The target was a phosphoenolpyruvate–glycerone phosphotransferase from the Terrabacteria group, or possibly one domain of it: MSVALIIVSHSELLARGVVELAGQMTGSGVPLYAVGGTDDGLLGTSAPRISQAVQDALGQGHDALILLDLGSAAMNAALALEWLTPEQRARVQIADAPLVEGAVLAAVASLGDSPLAEVAQEAASARDMPKRLTDSA

The starting design was an 88-residue minibinder: SKLRRVKAFFIKLFEKALAIYRRNGDPDATIAKAYLKALRKAKTLRQARRVVEAFFRFVQVVAGGNTEVVRLVAPYSSKRFIDEAFRE

Predicted complex (target, then binder):
């Protein structure tokens, strides 16, 4: 089963934009969830909405990786995980990665059917991804 | 097996693409490497096809400014070639 990606952002538009990009990079083979904004559609995050997306992915048989925009989203993501059973919690990880680059690398790894731990490691490797052109050899 | 032969061909193609990205100092080398890892892990023709098609979209849409890699993959990116390469 492909690992599902739960894209959490303070902004709904940003979460949807990241899902759009990751989806273009992988086609239809990777489950992608956009979870942005508060319950009222304002800037922020929602632990209930994160939990709902995670539980939907787990219910469909996917393990799940959560990706975050700003580090402050980590508190609501951690709260969302407290609502899971121990069995469910073992199938979810929160990535320590930049949102956009992490989502892209995780999506490609998930397309290759890598297990959750490897998908999370691929996402985390985005921390070292340069955006500056380097001298050619 | 056909899977082994098809993977061997496209792995070499991806390796050439990755080498070009690295030689040019292109930061998309990191993403290209992720596709290569995914292709190496593919266990079916269907999985390998998904990875190859996704990589070609990446090269042409996301990283299309690298014309050398675009030209490298172009002969193999047509629907006709892909359909024949992955026919079971």
């Amino acid at each position: 089963m492909s690992v599902a990606l739960i894209i959490v952002s303070h902004s709904e538009l940003l979460a949807r934009g990241v899902v759009e990009l990751a989806g273009q990079m992988t086609g239809s083979g990777v489950p992608l969830y956009a979870v942005g904004g508060t319950d009222d559609g304002l800037l922020g995050t929602s632990a209930p909405r994160i939990s709902q997306a995670v539980q939907d992915a787990l219910g469909q048989g996917h393990d799940a990786l959560i990706l975050l925009d700003l580090g402050s989203a980590a508190m609501n993501a951690a709260l969302a995980l407290e609502w899971l059973t121990p069995e469910q919690r073992a199938r979810v990880q929160i990535a320590d990665a930049p949102l956009v680059e992490g989502a892209v690398l995780a999506a490609v790894a998930s397309l290759g059917d890598s297990p959750l731990a490897e998908v999370a490691q691929e996402a985390a490797s985005a921390r070292d991804m340069p955006k500056r052109l380097t001298d050619s050899a | 097996s056909k899977l082994r032969r098809v993977k061997a061909f496209f792995i070499k193609l991806f390796e050439k693409a990755l080498a070009i990205y690295r030689r040019n100092g292109d930061p998309d080398a990191t993403i290209a490497k992720a596709y290569l890892k995914a292709l190496r892990k593919a266990k079916t023709l269907r999985q390998a096809r998904r990875v190859v098609e996704a990589f070609f979209r990446f090269v042409q849409v996301v990283a299309g400014g690298n014309t050398e890699v675009v030209r490298l993959v172009a002969p193999y990116s047509s629907k006709r070639f892909i359909d024949e390469a992955f026919r079971e």

The site combined the target's helical residues, including Gln24 to Thr26, Val108 and Leu111, with loops around Asp113 and Met129. The binder faced it mainly through its second and third helices. All structures and outcomes here were computed, with no binding measurements behind them. Each variant was compared with its parent, the best design up to that point.

The first variant changed threonine 30 to isoleucine and alanine 54 to isoleucine. Thr30, in helix 2, had touched the target's Leu105 and Met129, and Ala54, in helix 3, its Thr26. The pair was predicted to be very damaging. Ile30 kept the same partners, while Ile54 also reached the target's Leu111. Crowding was plausible, but neither replacement could be blamed alone.

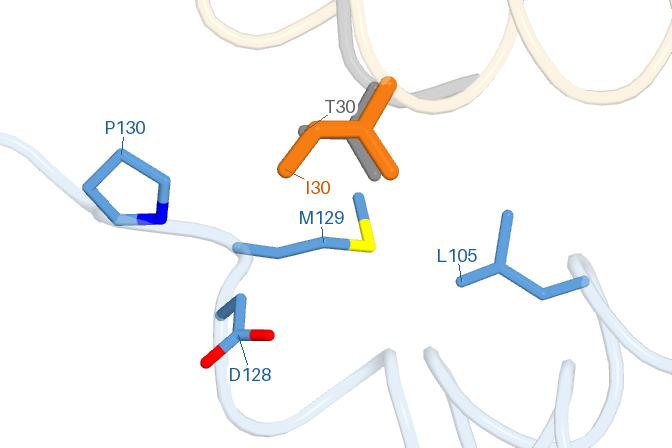
Threonine 30 to isoleucine near the target's Leu105 and Met129, with the old side chain gray, the new one orange and target residues blue. Dashes in these pictures mark polar contacts in a single prediction; a bond that most other predictions lack is treated as absent in the text.

In helix 1, arginine 23 to tyrosine replaced a residue that grazed the target's Ser136 and Ala137. It was predicted to be harmless but no improvement, so the parent stayed. Tyr23 hydrogen-bonded to the target's Ser136 through its backbone, suggesting that the side chain mattered little.

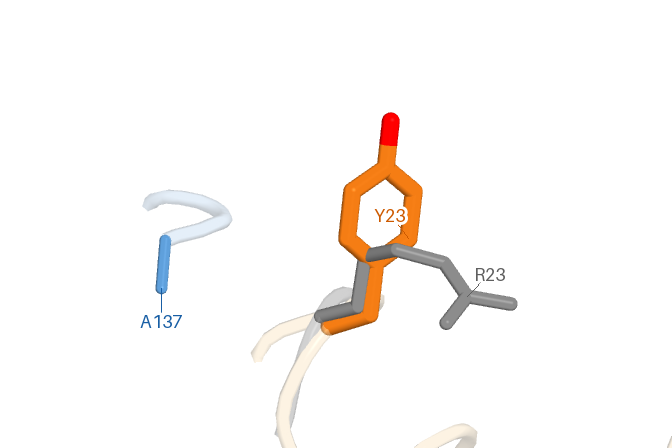
Arginine 23 to tyrosine, beside the target's Ala137.

Valine 62 to isoleucine enlarged a helix 3 residue resting on the target's Met25. This variant was predicted to bind better and became the parent. Ile62 touched both Gln24 and Met25 of the target, its extra carbon probably extending the packing.

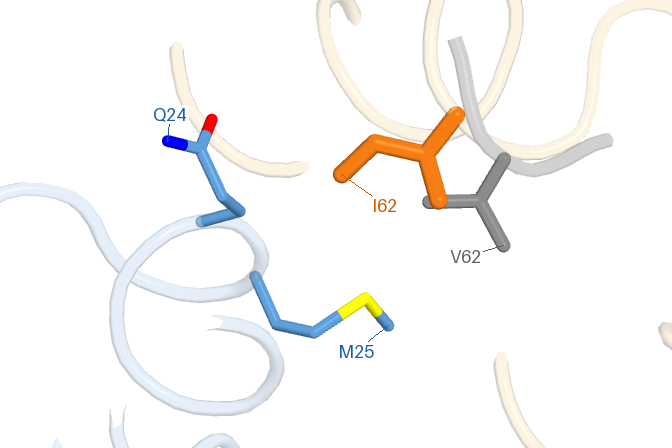
Valine 62 to isoleucine, with the target's Gln24 and Met25.

Next came arginine 50 to methionine with alanine 54 to threonine, both in helix 3. Arg50 had brushed the target's Gly29 and Leu111, and Ala54 had sat against its Thr26. Together they were predicted to weaken binding. Met50 packed more closely on the same partners, and Thr54 added the target's Met25 and Leu111, but the binder's Ile31 lost Met25. Added bulk may have shifted the helices.

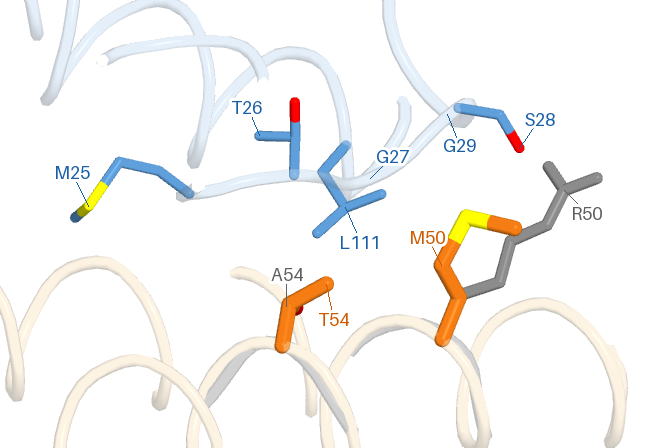
Arginine 50 to methionine and alanine 54 to threonine, near the target's Thr26, Gly29 and Leu111.

Phenylalanine 58 to valine exchanged a helix 3 ring lying against the target's Met25. The result was predicted to bind worse. Val58 still reached that methionine, but presumably covered less of it.

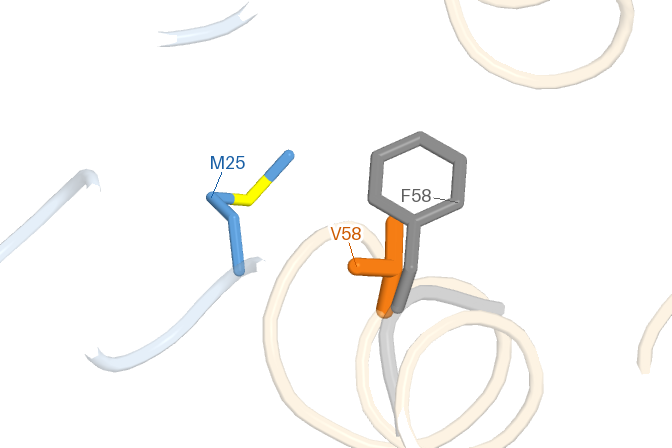
Phenylalanine 58 to valine, beside the target's Met25.

Alanine 34 to serine and alanine 54 to glutamate altered residues touching the target's Val108 and Thr26, respectively. This combination was predicted to be severely harmful. Both contacts survived, and Glu54 added the target's Leu111 and a hydrogen bond to its Gly27 backbone. Burying polar groups may have cost more than that bond returned.

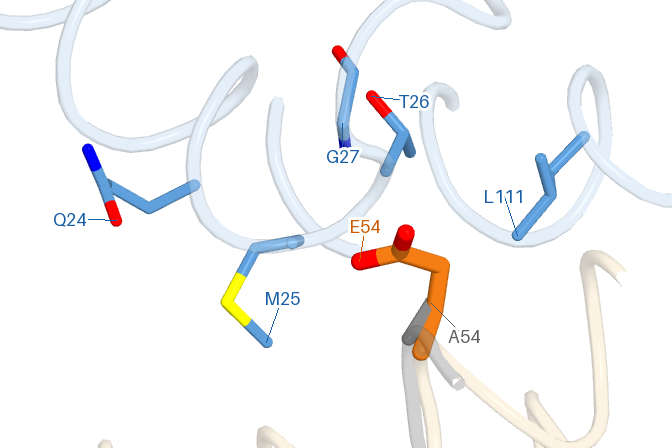
Alanine 54 to glutamate, among the target's Thr26, Gly27 and Leu111.

Another variant joined arginine 23 to tryptophan with isoleucine 62 to proline. Arg23 had skimmed the target's tail, while Ile62 had covered its Gln24 and Met25. The pair was predicted to weaken binding greatly. Trp23 made a backbone hydrogen bond to the target's Ser136, but Pro62 held no lasting contact. Since position 23 had already accepted an aromatic residue, the helix-disrupting proline was the likelier cause.

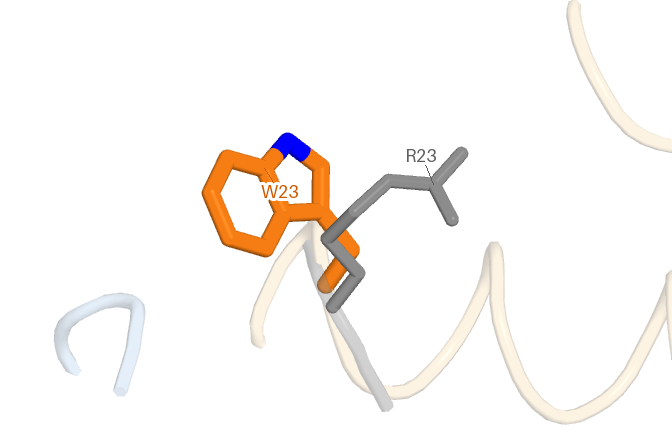
Arginine 23 to tryptophan, with no target residue near enough to draw.

Phenylalanine 58 to arginine put a charged side chain where the ring had met the target's Met25. Binding was predicted to be far worse. Arg58 kept that contact, but the binder's Ile62 lost both its partners. Together with the valine result, this suggested that position 58 needed both size and hydrophobicity.

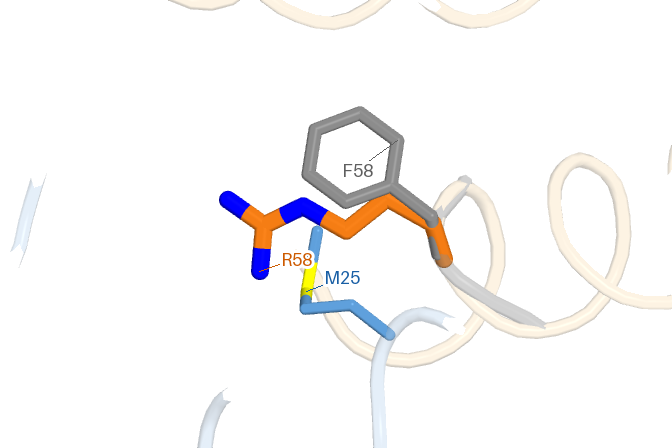
Phenylalanine 58 to arginine, next to the target's Met25.

Arginine 4 to glutamate came with arginine 57 to asparagine. Arg4, in helix 1, had no persistent target contact, and Arg57, in helix 3, only just reached the target's Gln24. The replacements were predicted to be tolerated, without gain, and were not kept. Glu4 stayed out of the interface, while Asn57 hydrogen-bonded to the backbone of that glutamine, perhaps in too exposed a spot to matter.

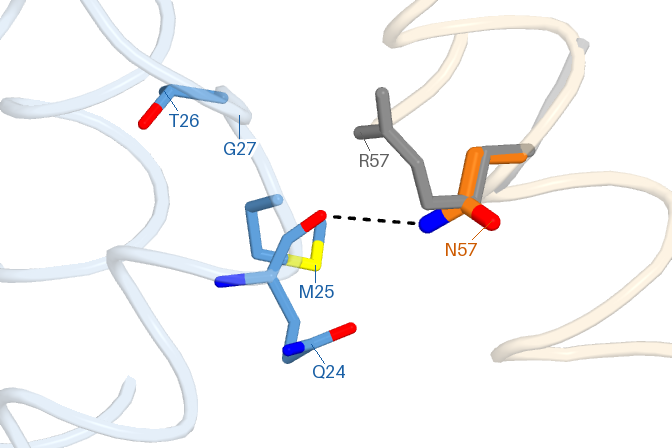
Arginine 57 to asparagine, alongside the target's Gln24 to Gly27.

In helix 2, isoleucine 31 to alanine shortened a side chain spanning the target's Met25 and Met129. This was predicted to be damaging. Ala31 made only glancing contact with the target's Met25 and Leu105, probably leaving a hydrophobic gap.

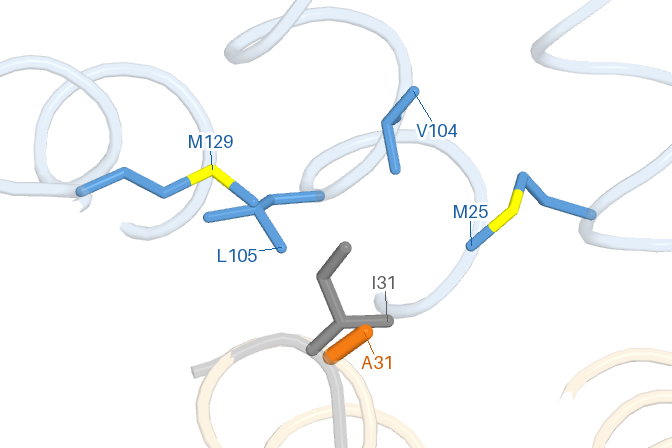
Isoleucine 31 to alanine, with the target's Met25, Val104, Leu105 and Met129.

Glutamine 47 to valine replaced a helix 3 residue that hydrogen-bonded to the target's Asp113. It was predicted to strengthen binding and was carried forward. Val47 lay against the target's Gly112. The binder's Ala38 now met the target's Val108, and the binder's Arg50 hydrogen-bonded to the target's Ser2 and Leu111 backbone. The benefit may have come from these better-seated neighbors.

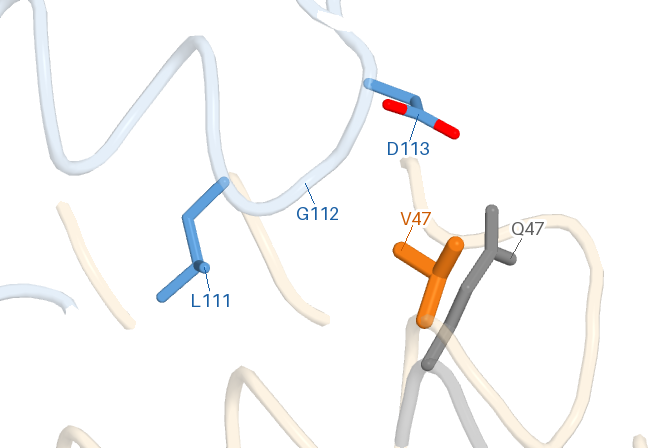
Glutamine 47 to valine, near the target's Leu111, Gly112 and Asp113.

Asparagine 24 to serine was paired with valine 51 to tyrosine. The binder's Asn24 had lightly touched the target's Thr134 and Ser136, and Val51 had leaned on its Leu111. The variant was predicted to bind much worse. Ser24 grazed the target's Ala137, while Tyr51 hydrogen-bonded to the target backbone at Val108, Ala109 and Gly112. However, the binder's Ala34 and Ala38 both lost Val108, suggesting that the large ring had displaced helix 2.

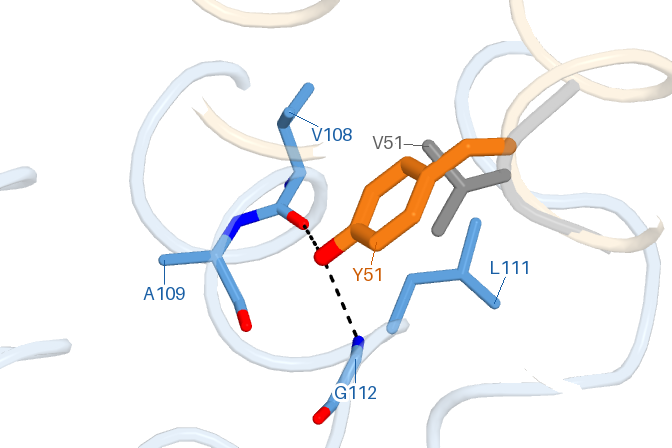
Valine 51 to tyrosine, among the target's Val108, Ala109, Leu111 and Gly112.

Arginine 50 to alanine removed a side chain that by now hydrogen-bonded to the target's Ser2 and Leu111 and formed a salt bridge with its Asp113. The change was predicted to be harmless, though no better, and the parent kept arginine. Ala50 retained only packing against that leucine. The polar contacts perhaps did little more than offset the cost of shedding water.

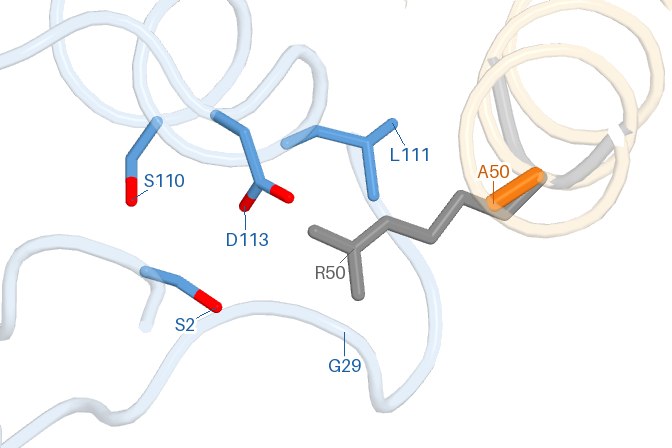
Arginine 50 to alanine, with the target's Ser2, Leu111 and Asp113.

Tyrosine 35 to isoleucine changed a helix 2 residue that touched the target's Met25 and Val108 and hydrogen-bonded to the Met25 backbone. It was predicted to be harmful. Ile35 kept both partners but lost the bond, and the binder's Ala34, Ala38 and Ala54 lost their packing. Despite some new contacts elsewhere, tyrosine seemed to seat the helices better.

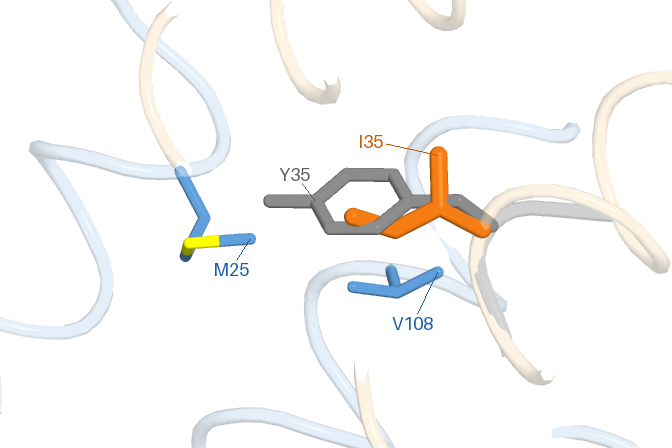
Tyrosine 35 to isoleucine, beside the target's Met25 and Val108.

Lysine 41 to alanine came with glycine 64 to proline. Lys41, in helix 2, had formed a salt bridge with the target's Glu118, while Gly64, in a loop, had no stable contact. The pair was predicted to be advantageous, giving a new parent. Ala41 merely brushed the target's Gly112 and Ser114, Pro64 stayed off the target, and the binder's Thr30 gained contact with the target's Leu105. The contacts hardly explained the gain; proline might have stiffened the loop, but neither replacement was tested alone.

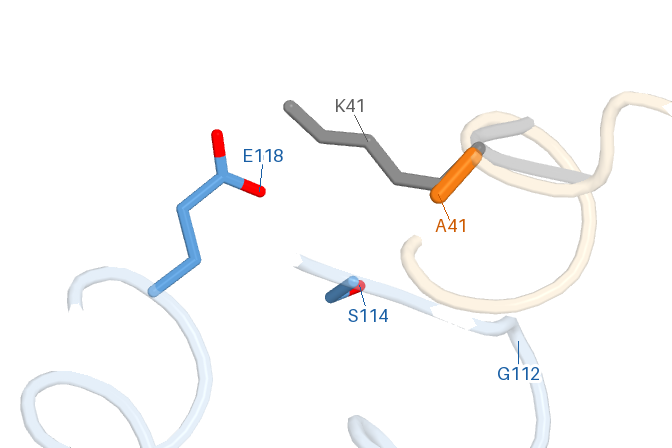
Lysine 41 to alanine, near the target's Gly112, Ser114 and Glu118.

Arginine 57 to tyrosine replaced a residue now hydrogen-bonded to both the backbone and side chain of the target's Gln24. Binding was predicted to be essentially unchanged, and the parent stood. Tyr57 kept the side-chain bond and, like asparagine earlier, suggested a permissive position.

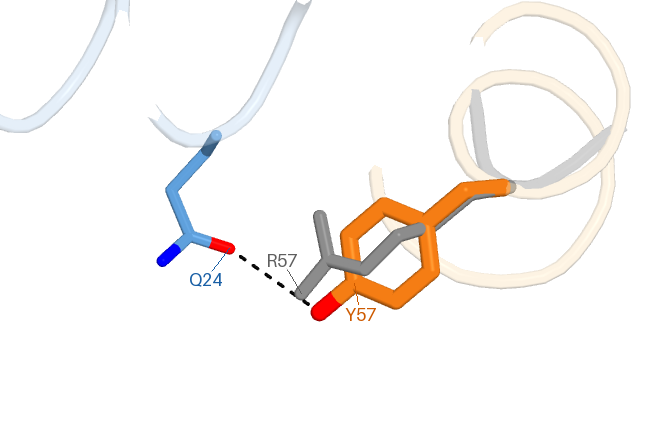
Arginine 57 to tyrosine, beside the target's Gln24.

The best design therefore carried lysine 41 to alanine, glutamine 47 to valine, valine 62 to isoleucine and glycine 64 to proline. It was predicted to bind far better than the start, with a confidently modelled interface.

Its sequence was: SKLRRVKAFFIKLFEKALAIYRRNGDPDATIAKAYLKALRAAKTLRVARRVVEAFFRFVQVIAPGNTEVVRLVAPYSSKRFIDEAFRE

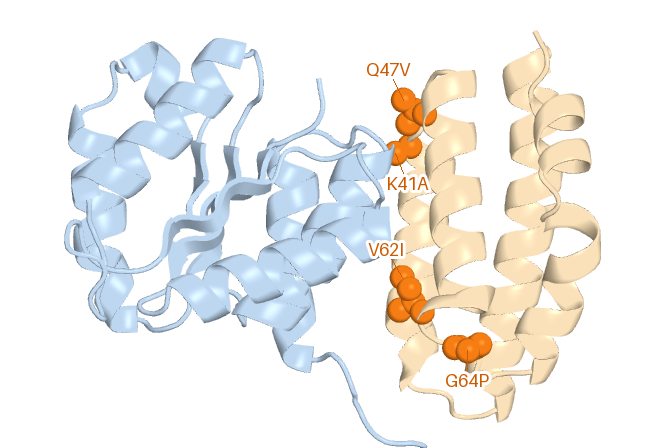
The final complex, with the target pale blue, the binder pale orange and side chains differing from the start as orange spheres.

Overall, the predictions favored surrounding the target's Met25 with substantial hydrophobic side chains: Ile31, Phe58, Ile62 and Tyr35, which also hydrogen-bonded to its backbone. Near the target's Val108 to Gly112, they favored compact nonpolar residues, namely Val47 and, less directly, Ala34 and Val51. The binder's Ala41 and Pro64 were favored as a pair, while its positions 23, 50 and 57 allowed some variation. The predictions argued against shrinking the side chains around the target's Met25 or adding charge there. On the evidence of paired replacements only, they also argued against proline at binder position 62, a bulky ring at 51 and enlarging the alanine at 54.